The binder covers a surface of helices and loops on a methyltransferase domain-containing protein from Bacillota. Leucines, an alanine and histidines offer places to pack, and several aspartates lie around them. The binder, an 82-residue miniprotein, meets this surface with its strands and loops. All structures and binding effects here are model predictions, so experiments might show something different.

Target sequence: MSYYKNIIHFYDQLFPLDQNKLDFVNTSPTKQKILDIGCATGALCHALYHLGHEVVGIDIDKKIIDQARGLNDDGPTFHALDMLNLEEHFETAFDQILCFDNTLAHLPNEMAVRQFFKAMSKVLKDDGVFKCEVVNYDLVLATGMLELPVIKVDDLILKRHQCLEQQCMECYTELVHNGEVEKNCIPLFPIRYEQLEVLLNEVGFTKIKLYRDFMRNTPEGNHIYNILEAWK

Starting binder sequence: MKIERYKIPFKDNKVKDPKYSNIEEPSLFQIIIKDEKGEIKSRNFAAKIKDGKLYSPKGKEIKFPKKKKVEIIIYLYKFKKK

Predicted starting complex, target first:
């Protein structure tokens, strides 16, 4: 898994915990059981746990999971686990299942997304909610390229863009640190919103709300991220 | 919820700010360790503070190795409701 390759050491500086994302998840006055898929360093997981929730984080990258576990003897539970294997590891238990930071697009194709949604639906409670953040690939496919906002913090500059190359979607990253430039390129599956909606319907999600941001604002067509909530 | 991150003066495994010398309820912290090669490791963890020393929620003292040319930065998270 190469998408953390050049940024793992700087992840928390590049992607600080977002209060709007926290508020998007922390909506219940009562304790909830929450699964965070693609949890990275676990910053959101740790915050949700501190706020009184029962939290499980998974990521396929073993090194980032070691970082997420940190120094805790009381905190979220973390597993280095493939998101396609949820049923083998969890029973039906979660009030919320989260899949943020474009994690869904790292699956190789529609068949894998269908497989993931089937597994995710089975471990989510009937009255639970699935929440997702994925790039608006309807926009990227229409334009052929999308530059994500540049991140500048301390002596770090991170540039990212997504580009359609010979019918393959690729994510290019450029990290500049201390004058040194490190580049990376990874393939992505450019799932369109209609495709996502159909696949969620197939596994029993009948109510889906789409937003342009974590403040639940309505989409504008040129919005960069699709953020959604889905219920059975 | 408003999230704030306060850099706590920390040296020789002790908090150097009297304002934060005692925190009885587990709070969320972030540690950043920069080594001599410029590599950075970040960890989130829950801790209490008693007489300037960090303790896990279960009461074990949290100590960081003292190594030359290694910078240690500790932040305390504050979560404020509106």
């Amino acid at each position: 898994m190469s998408y953390y390759k050049n940024i793992i050491h700087f992840y928390d500086q590049l992607f600080p915990l977002d209060q709007n994302k926290l508020d998007f998840v922390n909506t219940s006055p009562t304790k909830q059981k929450i699964l965070d898929i693609g949890c990275a360093t676990g910053a959101l997981c740790h915050a949700l746990y501190h706020l009184g929730h029962e939290v499980v984080g998974i990521d396929i990258d073993k090194k980032i999971i070691d970082q997420a576990r940190g120094l805790n003897d009381d905190g979220p539970t973390f597993h280095a686990l493939d998101m396609l294997n949820l049923e083998e590891h969890f029973e039906t238990a979660f009030d919320q299942i989260l899949c943020f930071d474009n994690t869904l697009a790292h699956l190789p194709n529609e068949m894998a997304v269908r497989q993931f949604f089937k597994a995710m639906s089975k471990v989510l409670k009937d009255d639970g909610v699935f929440k997702c953040e994925v790039v608006n690939y309807d926009l990227v496919l229409a334009t052929g390229m999308l530059e994500l906002p540049v991140i500048k913090v301390d002596d770090l500059i991170l540039k990212r863009h997504q580009c359609l190359e010979q019918q393959c979607m690729e994510c290019y990253t450029e990290l500049v640190h201390n004058g040194e430039v490190e580049k990376n390129c990874i393939p992505l599956f450019p799932i369109r919103y209609e495709q996502l909606e159909v696949l969620l319907n197939e596994v029993g999600f009948t109510k889906i709300k789409l937003y342009r941001d974590f403040m639940r604002n309505t989409p504008e067509g040129n919005h960069i991220y699709n953020i959604l909530e889905a219920w059975k | 919820m408003k999230i704030e991150r306060y850099k706590i003066p920390f040296k020789d495994n002790k908090v150097k700010d009297p304002k934060y010398s005692n925190i009885e309820e587990p709070s969320l912290f972030q540690i950043i360790i920069k080594d001599e090669k410029g590599e950075i490791k970040s960890r989130n963890f829950a801790a209490k503070i008693k007489d300037g020393k960090l303790y896990s929620p279960k009461g074990k003292e949290i100590k960081f190795p003292k190594k030359k040319k290694v910078e240690i930065i500790i932040y305390l998270y504050k979560f404020k409701k509106k």

Mutations are always in the binder, and each design is built on the running best and compared with it.

The first design combines L28I and F79Y. Binder Leu28 rests on the target's His46, Ala47 and His50, and Phe79 on its Leu22, Ala47, His50 and Leu51. The pair is predicted to diminish binding sharply, and no reliable pose emerges. Earlier branching or an added hydroxyl may fit this largely nonpolar patch poorly.

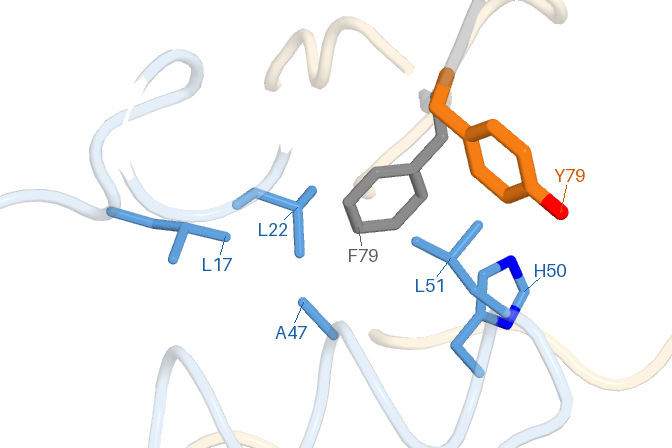
F79Y, overlaid on the earlier pose, by target Leu22, Ala47, His50 and Leu51, with the old side chain gray, the new one orange and target residues blue. Here and below, any dashes link polar atoms that lie close in one sampled model; some don't hold up in repeat predictions, and the text doesn't count them.

S42E and F64K replace a serine that hydrogen-bonds to target Asp12 and Gln67 and a phenylalanine lying against target Leu71. The predicted effect is strongly negative. Glu42 sits against Leu71 instead, and Lys64 has no lasting contact. Repulsion from Asp12 may displace the glutamate, though losing the ring could also matter.

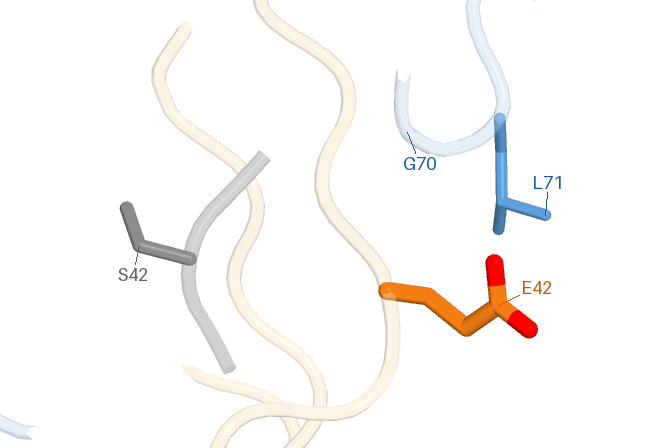
S42E by target Gly70 and Leu71, with the old binder overlaid on the new pose.

Next come S27N, R43T and F64W. Ser27 grazes target His50, Arg43 lies along target Gln67 and Gly70, and Phe64 meets target Leu71. The trio is predicted to be very damaging, leaving the binder's placement uncertain. Threonine may be too short to cover the surface, or tryptophan too bulky.

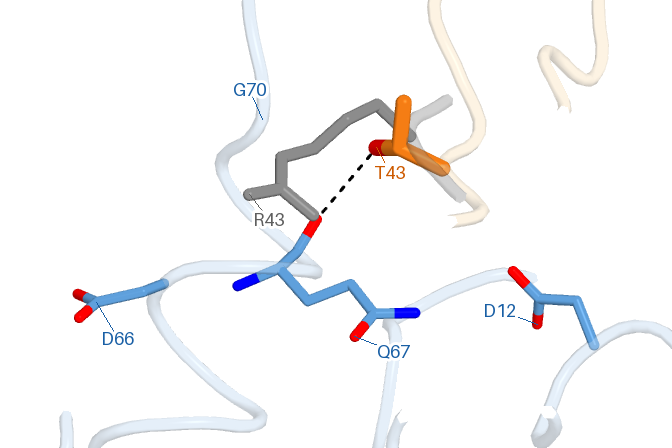
R43T near target Asp12, Asp66, Gln67 and Gly70.

K2N, at a lysine that brushes target Gln19, joins R43S and F79Y, at the arginine on target Gln67 and the ring beside target Leu22. This is expected to reduce affinity greatly, again without a dependable pose. Both the tyrosine and a shortened residue 43 are suspects, but neither is tested alone.

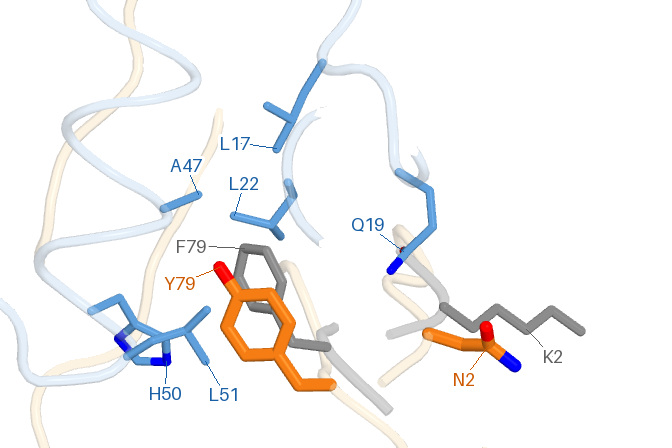
F79Y and K2N with target Leu17, Gln19, Leu22, Ala47, His50 and Leu51.

S27Q and A46R change the serine near target His50 and an alanine whose only contact is a backbone hydrogen bond to target Asn72. They are predicted to boost binding, and both carry forward. Arg46 keeps that bond, lies against the target's Tyr49 and His50, hydrogen-bonds to His50 and forms a salt bridge with Asp74. Binder Arg43 also gains a salt bridge with target Asp66. Gln27 remains peripheral, so arginine's reach and charge are the likelier explanation.

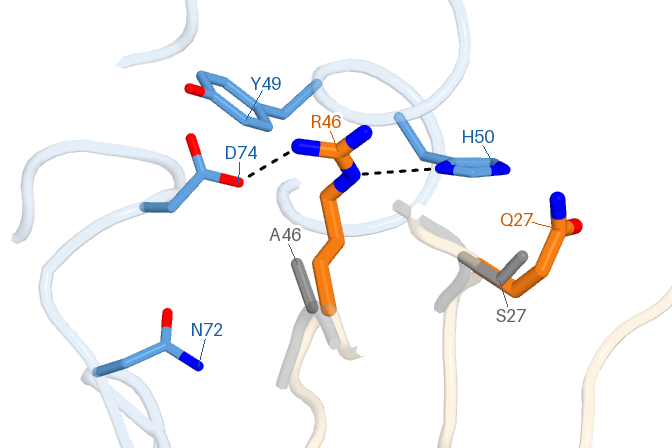
A46R and S27Q with target Tyr49, His50, Asn72 and Asp74.

Q27K and N44K put lysines in place of that peripheral glutamine and an asparagine resting on target His46. They are predicted to be tolerated, with no clear gain, and are not kept. Lys44 pairs with target Asp12 and bonds to the backbone of target Thr41. Lost packing at binder Leu28 and Ser42 may offset this.

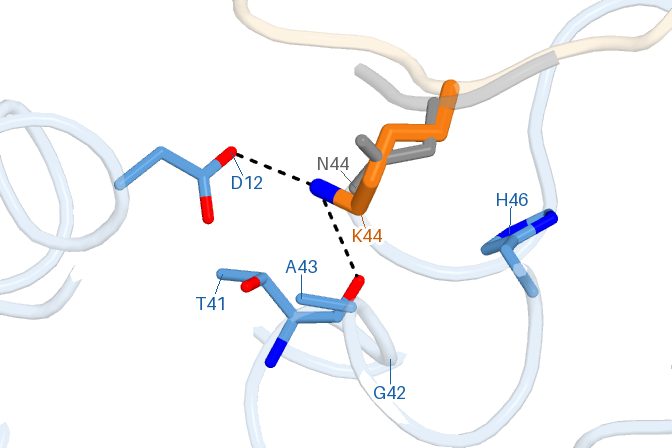
N44K among target Asp12, Thr41, Gly42, Ala43 and His46.

The next design has M1V and R46K. Met1 touches the target's Asp23 and Leu51, while Arg46 spans its Tyr49, His50 and Asp74. A large drop in affinity is expected. Lys46 retains the salt bridge but leaves Tyr49 and His50, and Val1 bonds through its backbone to target Gln19 instead of Asp23. Charge alone may not replace arginine's flat, hydrogen-bonding tip.

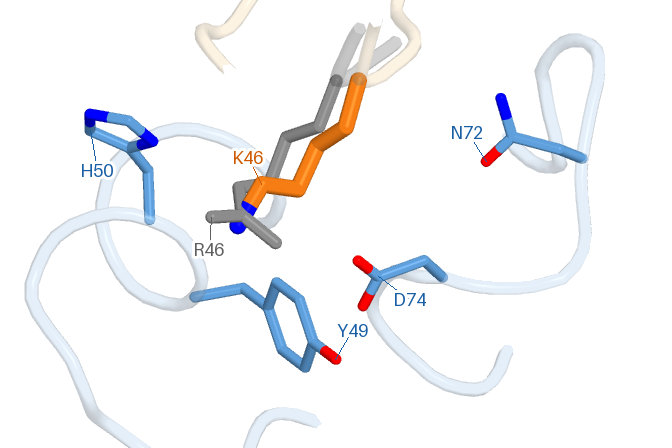
R46K with target Tyr49, His50, Asn72 and Asp74.

I3L, P26L and F79M alter an isoleucine on the target's Leu17, Gln19 and Leu22, a proline skirting its His50, and the ring among its Leu22, Ala47, His50 and Leu51. The predicted effect is negative. Met79 reaches only Leu51, Leu3 shifts from Leu17 toward Ala47, and Leu26 stays marginal. A flexible methionine probably fills the patch less well than a ring.

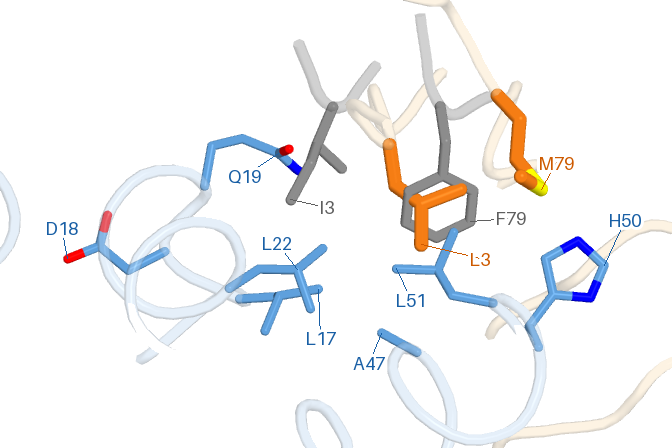
I3L and F79M with target Leu17, Gln19, Leu22, Ala47, His50 and Leu51.

L28A and P57Q remove the leucine on target His46, Ala47 and His50 and a proline against target Asp74. Together they are predicted to diminish binding severely, and no trustworthy pose is found. Alanine may leave a gap, while glutamine may loosen the binder's loop.

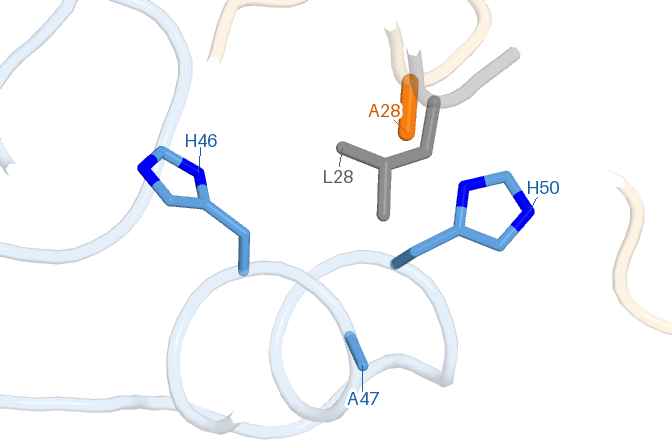
L28A opposite target His46, Ala47 and His50.

K2E and N44D make two sites acidic: the lysine at the edge of target Gln19 and the asparagine on target His46. The combination is predicted to be damaging. Glu2 remains marginal, while Asp44 keeps its contact but sits close to target Asp12. Repulsion is plausible, since lysine at this position is tolerated.

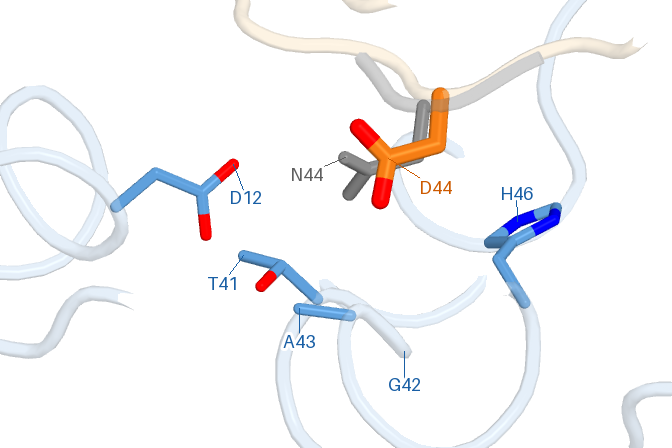
N44D among target Asp12, Thr41, Gly42, Ala43 and His46.

I32W and R43Y introduce aromatic rings. Ile32 has no regular target contact, and Arg43 pairs with the target's Asp66 while lying along its Gln67, Gly70 and Leu71. This design is expected to enhance affinity and becomes the running best. Trp32 reaches target Gln13, and Tyr43 covers Gln67 and Gly70 without the salt bridge. Binder Ile40 gains a backbone hydrogen bond with target His9, and binder Gln30 meets target Asp12. Broad coverage may matter more than charge at position 43, though the tryptophan could account for the gain.

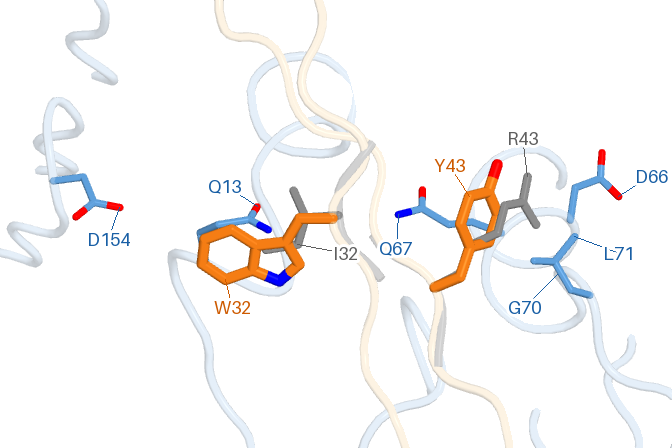
R43Y and I32W with target Gln13, Asp66, Gln67, Gly70, Leu71 and Asp154.

R46N and S56A shorten the arginine spanning target Tyr49, His50 and Asp74 and a serine hydrogen-bonded to target Asp73. They are predicted to diminish binding. Asn46 still bonds to His50 but loses the packing and salt bridge, and Ala56 merely rests against Asp73. Weaker engagement of the target's acidic loop is the likely cost.

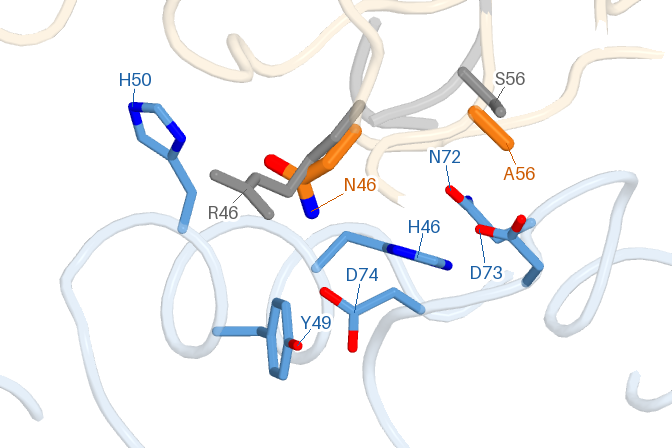
R46N and S56A with target His46, Tyr49, His50, Asn72, Asp73 and Asp74.

I8L, I31V and K69G all change residues without lasting target contacts. The set is predicted to be advantageous, and all three are kept. Only Val31 comes near the target, grazing Leu71, so the contacts do not explain the gain.

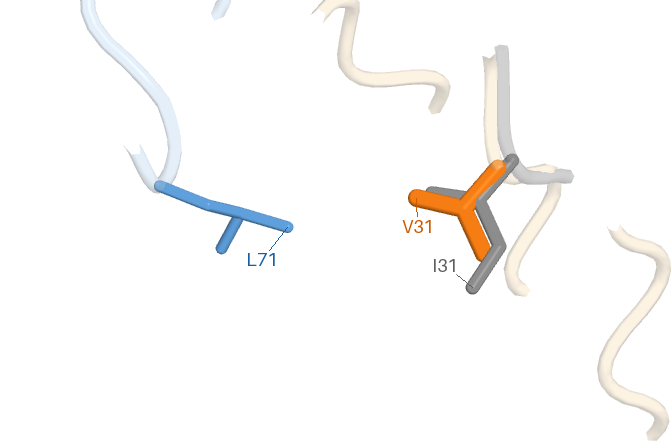
I31V near target Leu71.

In I3F, K37R and K41E, the isoleucine lies on the target's Leu17, Gln19 and Leu22, and the lysines skim its His177 and Asn178, and its Gln67, respectively. Predicted binding is essentially unchanged, so the running best stands. Phe3 adds target Asp18 to the same contacts, and the other two stay peripheral. Binder Phe79 loses target Leu22 and Ala47, so the rings may compete for room.

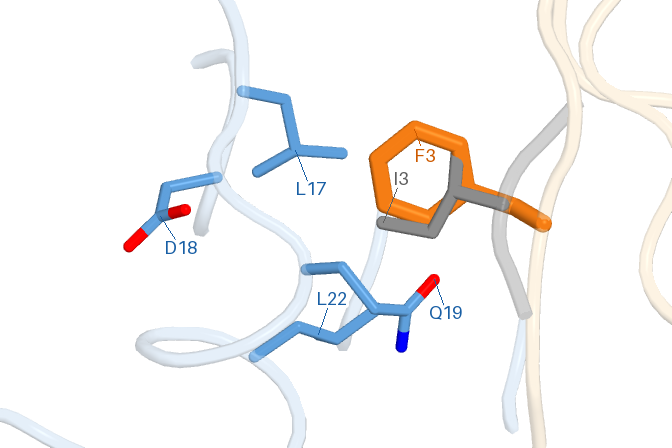
I3F against target Leu17, Asp18, Gln19 and Leu22.

I3N and F45A replace that same isoleucine and a phenylalanine resting on target Leu71. The predicted effect is negative. Asn3 hydrogen-bonds to the target's Gln19 and Leu17 backbone but leaves Leu22, and Ala45 hardly reaches Leu71. The new polar bonds apparently do not repay the lost nonpolar contact.

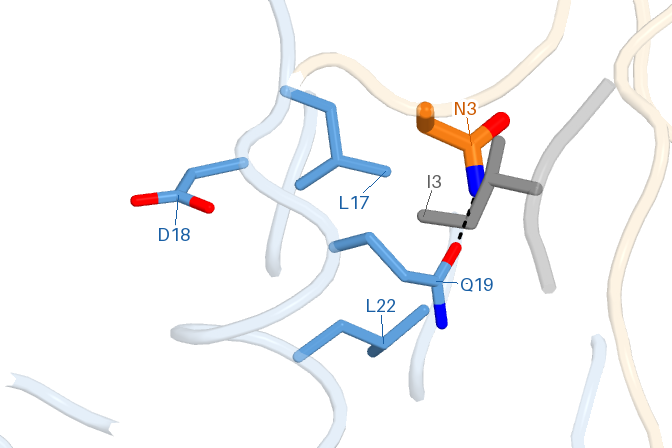
I3N against target Leu17, Asp18, Gln19 and Leu22.

S42V and R46F put nonpolar side chains in place of the serine bonded to target Asp12 and Gln67 and the arginine bonded to target His50 and Asp74. This is expected to reduce affinity substantially. Phe46 spreads over the target's His46, Tyr49, His50, Gly75 and Pro76, but both positions lose their side-chain polar bonds, and binder Leu28 slips off target Ala47 and His50. Extra packing seems a poor substitute for those interactions.

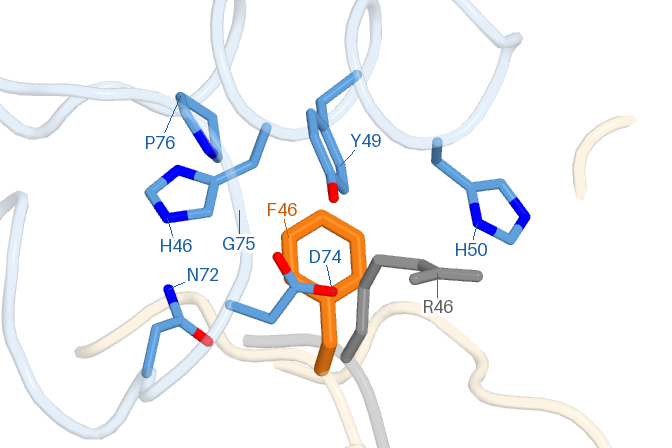
R46F with target His46, Tyr49, His50, Asn72, Asp74, Gly75 and Pro76.

The best design overall carries I8L, S27Q, I31V, I32W, R43Y, A46R and K69G. It is predicted to bind far better than the start, with a confidently modelled interface.

Its sequence: MKIERYKLPFKDNKVKDPKYSNIEEPQLFQVWIKDEKGEIKSYNFRAKIKDGKLYSPKGKEIKFPKKKGVEIIIYLYKFKKK

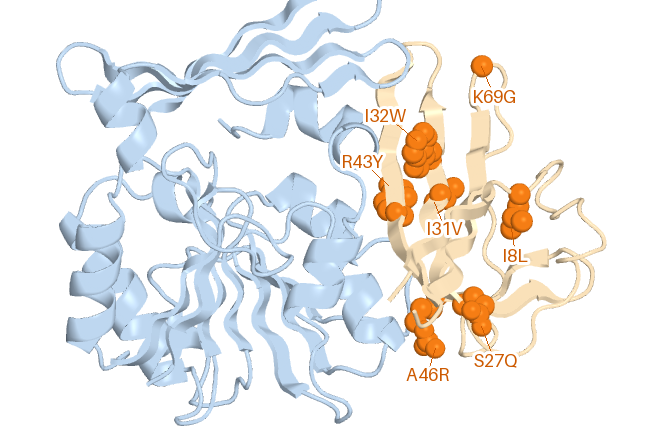
The final complex, with the target pale blue, the binder pale orange and side chains that differ from the start as orange spheres.

Because mutations always come in groups, preferences at single positions are inferences. The predictions favor close nonpolar packing on the patch around target Leu17, Leu22, Ala47, His50 and Leu51, supplied by binder Leu28, Phe79 and isoleucine or phenylalanine at position 3. They also favor aromatic cover from binder Tyr43, Phe45 and Phe64 around target Leu71, and from Trp32 on target Gln13.

On the polar side, the predictions favor arginine at binder position 46, which combines packing, a hydrogen bond and a salt bridge across target Tyr49, His50 and Asp74. Small hydroxyl side chains at 42 and 56 suit target Asp12 and Asp73, and position 44 accepts asparagine or lysine. They disfavor acids at 42 or 44 near target Asp12, short side chains at 43, replacing Leu28 or Phe79 even with similar residues, and substitutes for Arg46 that do only part of its job.